Antibody Fv variants against an AraC family transcriptional regulator

The target is an AraC family transcriptional regulator from Pseudomonadota, or possibly one domain of it: MLRVARALIDDPADARAIDAWAALACVSERTLSRRFVEETGFSFRVWRQRAKLMRALEMLAEGQAVTTIALDLGYATASGFIALFRRTFGEPPAAYRADVIDAGRVDP

The starting Fv, with its heavy chain (HC) and light chain (LC) each numbered sequentially: VH: QVQLQQSGPRLVRPSQTLSLTCAISGDSVSNSGALWSWIRQSPSRGLEWLGRTLAHSRYGNKYAVSVESRITVNPDTSRNQFTLQLNSVTPEDTALYYCARLRESDYSLIGFDYWGQGTLVTVSS VL: QSALTQPASVSGSPGQSITISCTGTSSDVGELYFIHWYQQHPDKAPKVLLYEASKRASGVSSRFSGSKSGNTASLTISGLQAEDQADYHCQSYRSGGRGVFGGGTKLTVL

Structure prediction before any mutation:
Amino acid sequence: MLRVARALIDDPADARAIDAWAALACVSERTLSRRFVEETGFSFRVWRQRAKLMRALEMLAEGQAVTTIALDLGYATASGFIALFRRTFGEPPAAYRADVIDAGRVDP
Amino acid sequence: QVQLQQSGPRLVRPSQTLSLTCAISGDSVSNSGALWSWIRQSPSRGLEWLGRTLAHSRYGNKYAVSVESRITVNPDTSRNQFTLQLNSVTPEDTALYYCARLRESDYSLIGFDYWGQGTLVTVSS
Amino acid sequence: QSALTQPASVSGSPGQSITISCTGTSSDVGELYFIHWYQQHPDKAPKVLLYEASKRASGVSSRFSGSKSGNTASLTISGLQAEDQADYHCQSYRSGGRGVFGGGTKLTVL
Repeated sequence: MLRVARALIDDPADARAIDAWAALACVSERTLSRRFVEETGFSFRVWRQRAKLMRALEMLAEGQAVTTIALDLGYATASGFIALFRRTFGEPPAAYRADVIDAGRVDP
Repeated sequence: QVQLQQSGPRLVRPSQTLSLTCAISGDSVSNSGALWSWIRQSPSRGLEWLGRTLAHSRYGNKYAVSVESRITVNPDTSRNQFTLQLNSVTPEDTALYYCARLRESDYSLIGFDYWGQGTLVTVSS
Repeated sequence: QSALTQPASVSGSPGQSITISCTGTSSDVGELYFIHWYQQHPDKAPKVLLYEASKRASGVSSRFSGSKSGNTASLTISGLQAEDQADYHCQSYRSGGRGVFGGGTKLTVL
């Protein structure tokens, strides 16, 4: 697996641009971009967005507030994050959190 | 009627660790709607955000870049408090230290709405 | 140097309006994500006045108002009163959720 792709999963709030990552990997930006699509199936930009949304699911399962998640993951507004989350997962973040927390409290 | 009560030493020698405690009444350190924070104030630097914790979160801790190699903020759920540890202090760490609650909801980040009384910490030999 | 720039001081006479600016000077503060304003009287902790640029905290007079455009936020105090004499701090976040305060503005009521 490309080490840059894993680093973004481990720290999705890392704001370094692709050229900074290419320098760290000792390759050109063009080479990193090509290898990224070849190995992950996604562009660098789309992979970063996925990494943020995967982390958001974990933070929601911990019960964190939607505004905290948006802040920590580097979204400009809570509403922008909510819109993207809804478009991606089919429901708003607060609804997902309620469903996950209710499922964790097993109440047959 | 949230209250934050600070305790800790007022004099620390250079190279030692500064440790402060913030005891919470009227709320829980485990409140997921709150980020429990440390802020300091000095004449030369003004207000300086140091870090925060969110209990029971793998990703709940954030620290200012300027101190992140030396700082730890920990919640203590059994005592309903949180702590600051700042290692390897220098005289530049001399300041009035505050704990504070950053209040939030799903659609609003309300700000630091409750503050401790402040602890003036001097770092001097 | 602070990533948020405020004037060091402003002054006004009772009954007048004054405005205090806060400008993001670093690329990682963006367009002042989640900007807040605090009032601090001598020997007291800061007190939140406005959150998210323009929303008043509980118990804050409507004489305090705020706005934001691009990288600059403004706090306006209308009908200036003697008790408004204090330090005023803006506060926002760097990318990744790290807090940052402006340098503060001393308001003198003449």

All structures and outcomes here are computed, so a ranking reflects a predicted interface and not a measured affinity.

Round 1. What does HC H56→K do in CDR-H2, where the histidine only grazes target E62? Prediction: The modelled interface improves, and this variant becomes the baseline. The lysine makes no lasting contact with the target, but elsewhere LC G97 gains a backbone-to-backbone hydrogen bond with target L71. The contacts at the mutated position do not explain the gain.

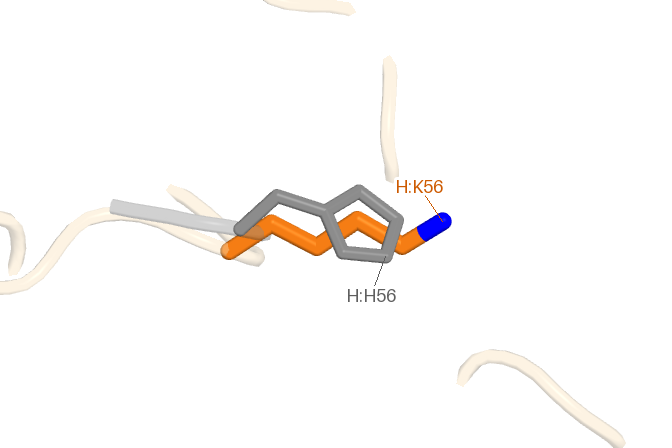
HC H56→K, with no target residue near enough to draw; close-ups show the old side chain in gray, the new one in orange and any target residues in blue. Dashes in these pictures mark polar contacts in a single prediction; the text follows the consensus of the predictions, so the two can differ.

Round 2. HC Y59 in CDR-H2 rests against target R55 and hydrogen-bonds to target E58. What follows from HC Y59→R? Prediction: The variant ranks lower, and the baseline stands. The arginine cannot be placed reliably, so its contacts are unknown. Although it could in principle pair with target E58, it probably suits the site less well because it replaces an aromatic ring with a positive charge near target R55.

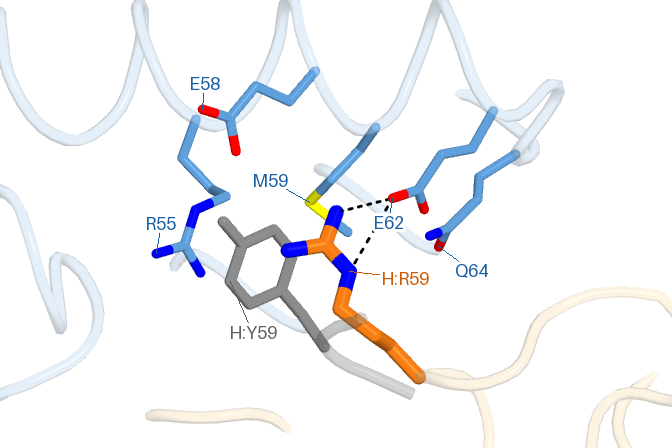
HC Y59→R, shown with target R55, E58, M59, E62 and Q64.

Round 3. How do the CDR-H2 mutations HC S57→N and HC Y59→D fare together? The serine hydrogen-bonds to target E62 and Q64, while the tyrosine lies against target R55 and bonds to target E58. Prediction: The modelled interface deteriorates sharply, and neither mutation is kept. The pose is too uncertain to assign contacts to either new residue. Losing the ring and putting an acid near target E58 is a plausible cause, but the asparagine may share the blame.

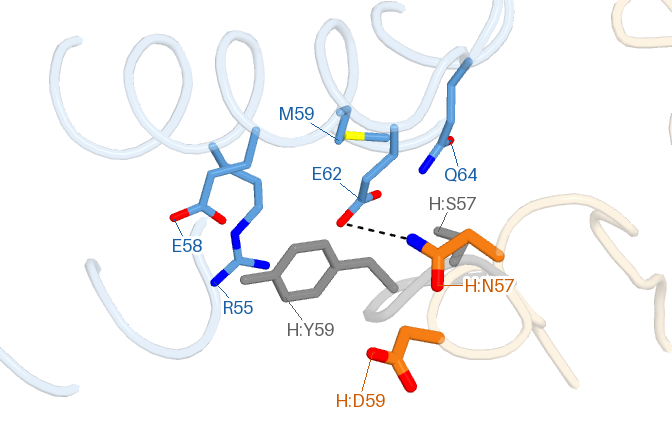
HC S57→N and HC Y59→D, shown with target R55, E58, M59, E62 and Q64.

Round 4. What happens when CDR-L1 takes both LC E31→R and LC Y33→R? The glutamate has no stable target contact, and the tyrosine leans on target A76. Prediction: This variant ranks far higher and is the new baseline. LC R33 lies along target G74, Y75 and A76 and hydrogen-bonds to the G74 backbone, while LC R31 only brushes that loop. Elsewhere, the HC K56 backbone bonds to target Q64, HC R58 forms a salt bridge with target E58, and HC L109 meets target L71. The links from HC S57 to target Q64, HC K62 to target D72 and LC G97 to target L71 disappear. Arginine's reach and hydrogen-bond donors likely suit the exposed backbone of this loop, though neither mutation can be credited separately.

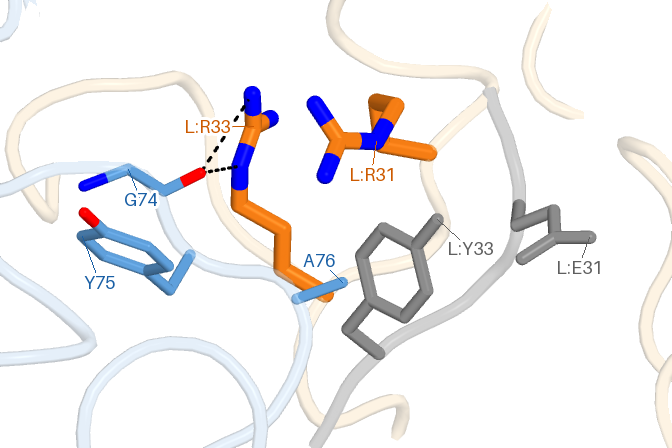
LC E31→R and LC Y33→R, shown with target G74, Y75 and A76.

Round 5. What comes of HC D106→I in CDR-H3 together with the reversion LC R31→E? The aspartate sits against target V66, hydrogen-bonds to its backbone and forms a salt bridge with target R97; the arginine skims target G74 and A76. Prediction: The pair ranks lower and is dropped. HC I106 finds no steady partner, while LC E31 skims the same residues as before. HC E104 shifts from target T68 to T67, and LC F34 loses a backbone hydrogen bond with target A76, although HC K62 and HC L109 gain packing. Isoleucine's inability to make the aspartate's polar bonds is the likelier cause, but the LC charge reversal may contribute.

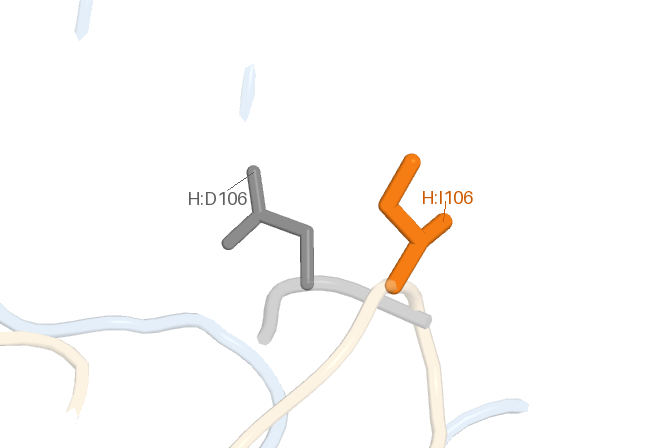
HC D106→I, with the old binder laid onto the new pose and no target residue near enough to draw.

Round 6. How does the design respond to HC E104→H in CDR-H3 plus LC G97→W in CDR-L3? The glutamate lies against target T68 and hydrogen-bonds to its side chain and backbone; the glycine lightly touches target L71 and D72. Prediction: The modelled interface deteriorates greatly, so the baseline is unchanged. HC H104 still bonds to target T68 and also contacts target A65. LC W97 covers target T68, L71 and D72, with a backbone bond to L71. Among other shifts, HC R58 loses its salt bridge, HC K56 loses its bond to target Q64, and LC R33 moves its hydrogen bond from target G74 to A76. The added bulk may push the partners out of register, though either mutation could be responsible.

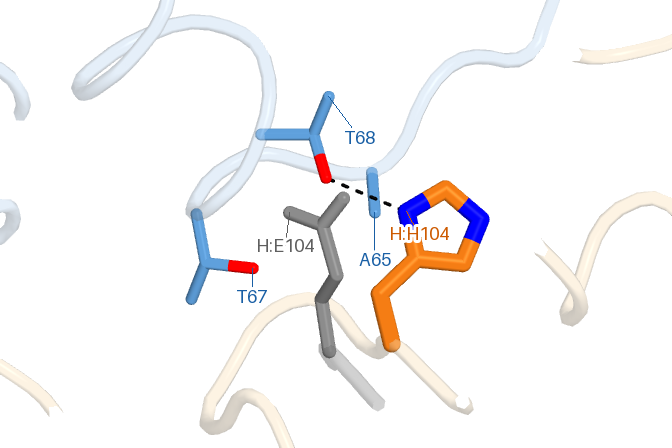
HC E104→H, shown with target A65, T67 and T68.

Round 7. HC S32 in CDR-H1 makes glancing contact with target G63, Q64, A65 and T68, and HC R52 in CDR-H2 forms a salt bridge with target D72. What do HC S32→Q and HC R52→Y bring? Prediction: The variant ranks far lower and is set aside. HC Q32 remains marginal, and HC Y52 scarcely reaches target L71. Framework residue HC K62 takes over the bridge to target D72, but HC L54 and HC K56 let go of target Q64, and HC Y59 stops packing against target E58. This suggests that the arginine's bridge helps seat CDR-H2, although the glutamine's effect is not separated from it.

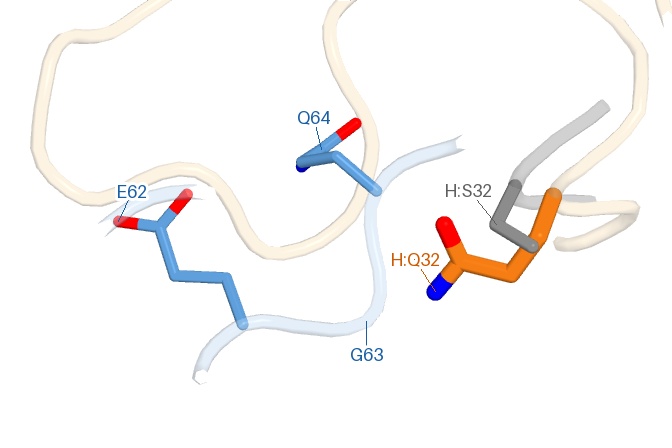
HC S32→Q, shown with target E62, G63 and Q64.

Round 8. What is the effect of LC S95→M in CDR-L3, where the serine hydrogen-bonds to the backbone of target A13? Prediction: The modelled interface deteriorates, and serine stays. Methionine settles against target A13, A15 and G74 but lacks the hydroxyl for that bond, and the HC K56 backbone bond to target Q64 also goes. A small polar group seems to be worth more here than extra nonpolar surface.

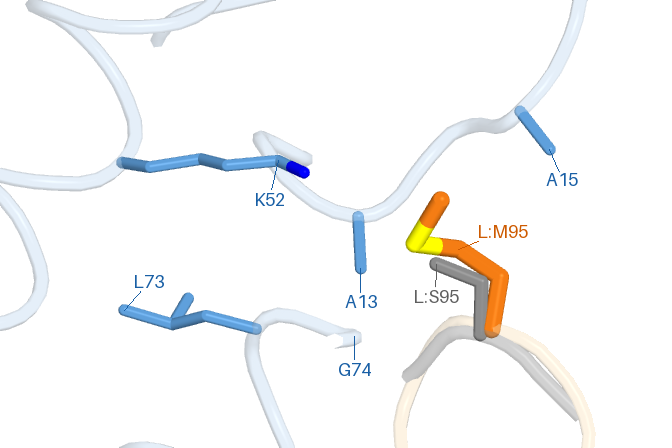
LC S95→M, shown with target A13, A15, K52, L73 and G74.

Round 9. Where does HC S32→P combined with HC Y59→G rank? The serine just reaches target G63, Q64, A65 and T68; the tyrosine presses on target R55 and E58 and hydrogen-bonds to the latter. Prediction: It ranks lower than the baseline, which is retained. HC P32 grazes target A65 and T68, and HC G59 has no persistent contact. HC S57 and HC R58 lose their hydrogen bonds to target E62, and HC E104 loses one to target T68, despite new packing around target T67. Removing the ring probably loosens its neighbours in CDR-H2, though proline may also distort CDR-H1.

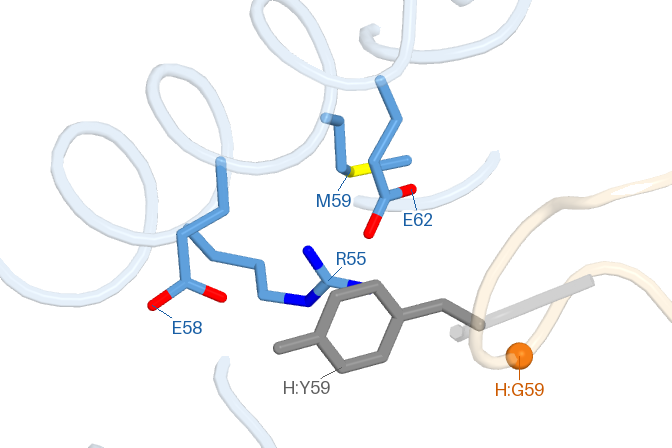
HC Y59→G, shown with target R55, E58, M59 and E62.

Round 10. What does HC E104→N do on its own, given that the glutamate rests on target T68 and bonds to its side chain and backbone? Prediction: The modelled interface improves, and the mutation joins the baseline. Asparagine keeps a hydrogen bond to target T68, and neighbouring HC S105 gains a backbone-to-backbone bond with target T67. The shorter polar side chain may let the CDR-H3 backbone fit more closely against this target helix.

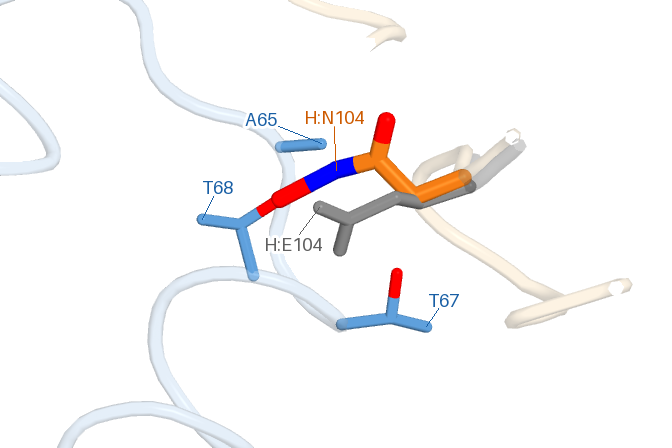
HC E104→N, shown with target A65, T67 and T68.

Round 11. HC L102 in CDR-H3 is in faint contact with target L71. How does HC L102→F compare? Prediction: It ranks lower and is not carried forward. The ring makes no steady target contact, and the backbone bonds from HC S105 to target T67 and LC F34 to target A76 are lost. HC S57 gains a bond to target Q64, and HC L109 packs against target T67. The larger residue probably acts indirectly, by disturbing nearby binder loops.

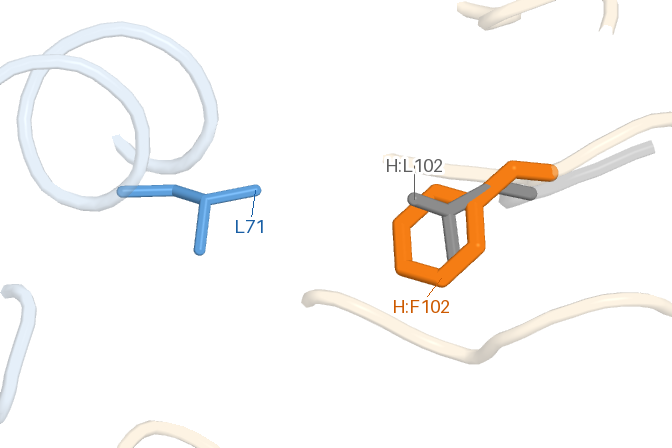
HC L102→F, shown with target L71.

Round 12. What about HC L102→Y, replacing the same leucine at the fringe of target L71? Prediction: The modelled interface deteriorates, leaving leucine in place. Tyrosine has no stable target partner either, and the same backbone-to-backbone bonds vanish. HC L109 again meets target T67, while HC L35 comes away from target T68. The similar results with both aromatics suggest that a ring fits poorly here, with or without a hydroxyl.

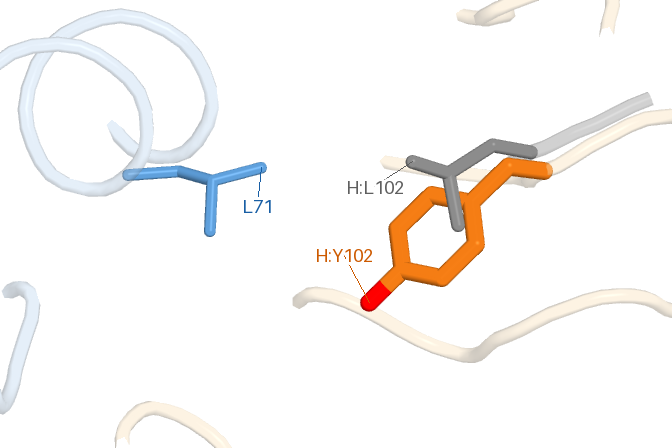
HC L102→Y, shown with target L71.

Round 13. What changes with HC S57→D, where the serine now hydrogen-bonds to target E62? Prediction: The variant ranks lower, and the baseline holds. Aspartate forms a salt bridge with target R55, but it presses on target E62 and also lies near target D72, both negative like itself. HC R58 loses its backbone bond to target E62 and HC Y59 loses its hold on target E58, while new contacts appear at target G63, Q64 and T68. Charge repulsion likely outweighs the new bridge.

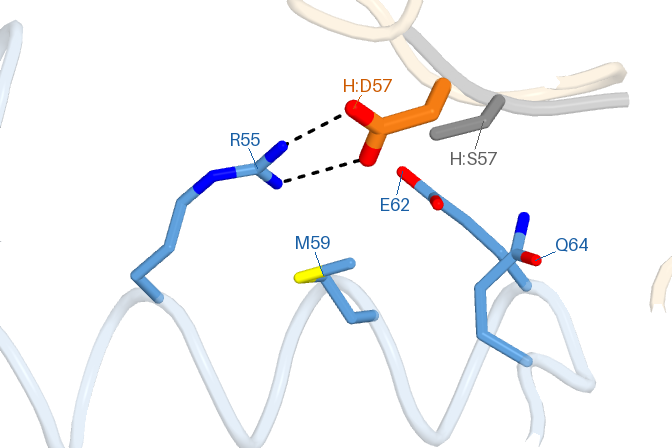
HC S57→D, shown with target R55, M59, E62 and Q64.

Round 14. How does HC S108→L fare in CDR-H3, where the serine only brushes target T67? Prediction: It ranks about level with the baseline and is not adopted. Leucine touches target T67 just as lightly, and no other contacts change. The position appears peripheral enough to accept either side chain.

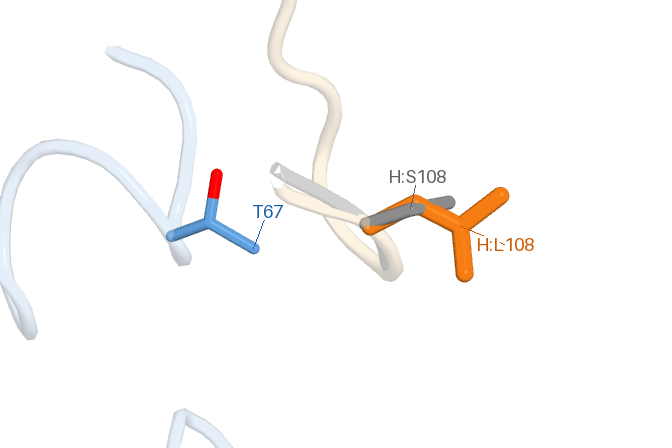
HC S108→L, shown with target T67.

Round 15. What results from HC Y59→I with LC F34→L in CDR-L1? The tyrosine lies against target R55 and E58 and bonds to the latter; the phenylalanine nestles among target L71, A76 and T77 and shares a backbone hydrogen bond with A76. Prediction: The modelled interface deteriorates steeply, and both mutations are discarded. HC I59 contacts target R55 and M59 but no longer holds target E58, and LC L34 keeps only a light touch on target L71. Despite some new contacts, hydrogen bonds from HC R58, HC S105 and LC R33 are lost. Smaller aliphatic side chains apparently cannot stand in for both rings, though the share of each mutation is unknown.

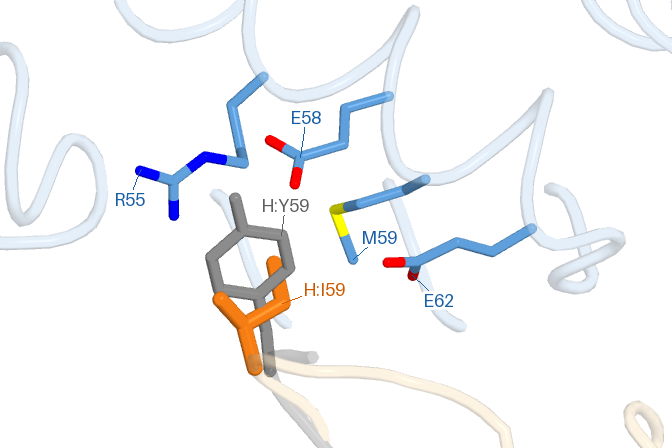
HC Y59→I, shown with target R55, E58, M59 and E62.

The best design overall is the baseline from round 10, carrying HC H56→K, HC E104→N, LC E31→R and LC Y33→R. It ranks far higher than the start, and its interface is predicted with confidence.

Its sequence: VH: QVQLQQSGPRLVRPSQTLSLTCAISGDSVSNSGALWSWIRQSPSRGLEWLGRTLAKSRYGNKYAVSVESRITVNPDTSRNQFTLQLNSVTPEDTALYYCARLRNSDYSLIGFDYWGQGTLVTVSS VL: QSALTQPASVSGSPGQSITISCTGTSSDVGRLRFIHWYQQHPDKAPKVLLYEASKRASGVSSRFSGSKSGNTASLTISGLQAEDQADYHCQSYRSGGRGVFGGGTKLTVL

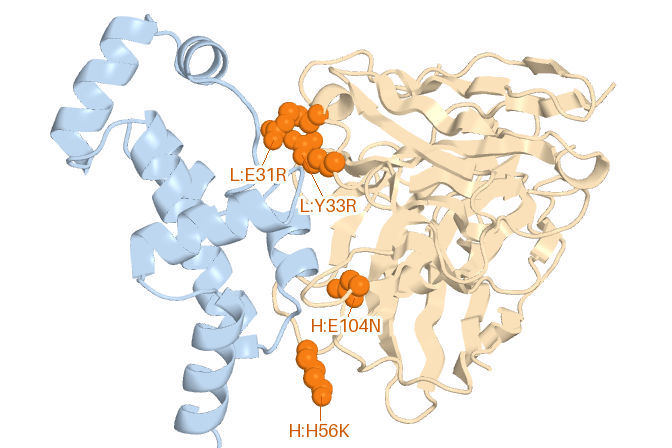
The whole final complex, with the target in pale blue, the binder in pale orange and the side chains that differ from the start as orange spheres.

What does this target want from a binder? At the acidic patch of target E58, E62 and D72, the predictions favor arginines at HC 52 and HC 58, a small neutral hydrogen-bond donor at HC 57, and tyrosine at HC 59 to span target R55 and E58. Along target V66 to T68, they favor short polar residues: asparagine at HC 104, the backbone of HC S105, and aspartate at HC 106, which also pairs with target R97. Target L71 takes hydrophobic packing from LC F34, LC Y93 and HC L109. The target loop from G74 to A76 suits arginine at LC 33, introduced together with arginine at LC 31, and the target A13 backbone suits serine at LC 95.

The predictions disfavor an acid at HC 57, arginine at HC 59, aromatic rings at HC 102 and methionine at LC 95. Paired mutations also caution, less directly, against other replacements of HC Y59 and against giving up HC R52, HC D106 or LC F34. A side chain that adds contacts of its own can still rank lower when hydrogen bonds and salt bridges elsewhere are lost.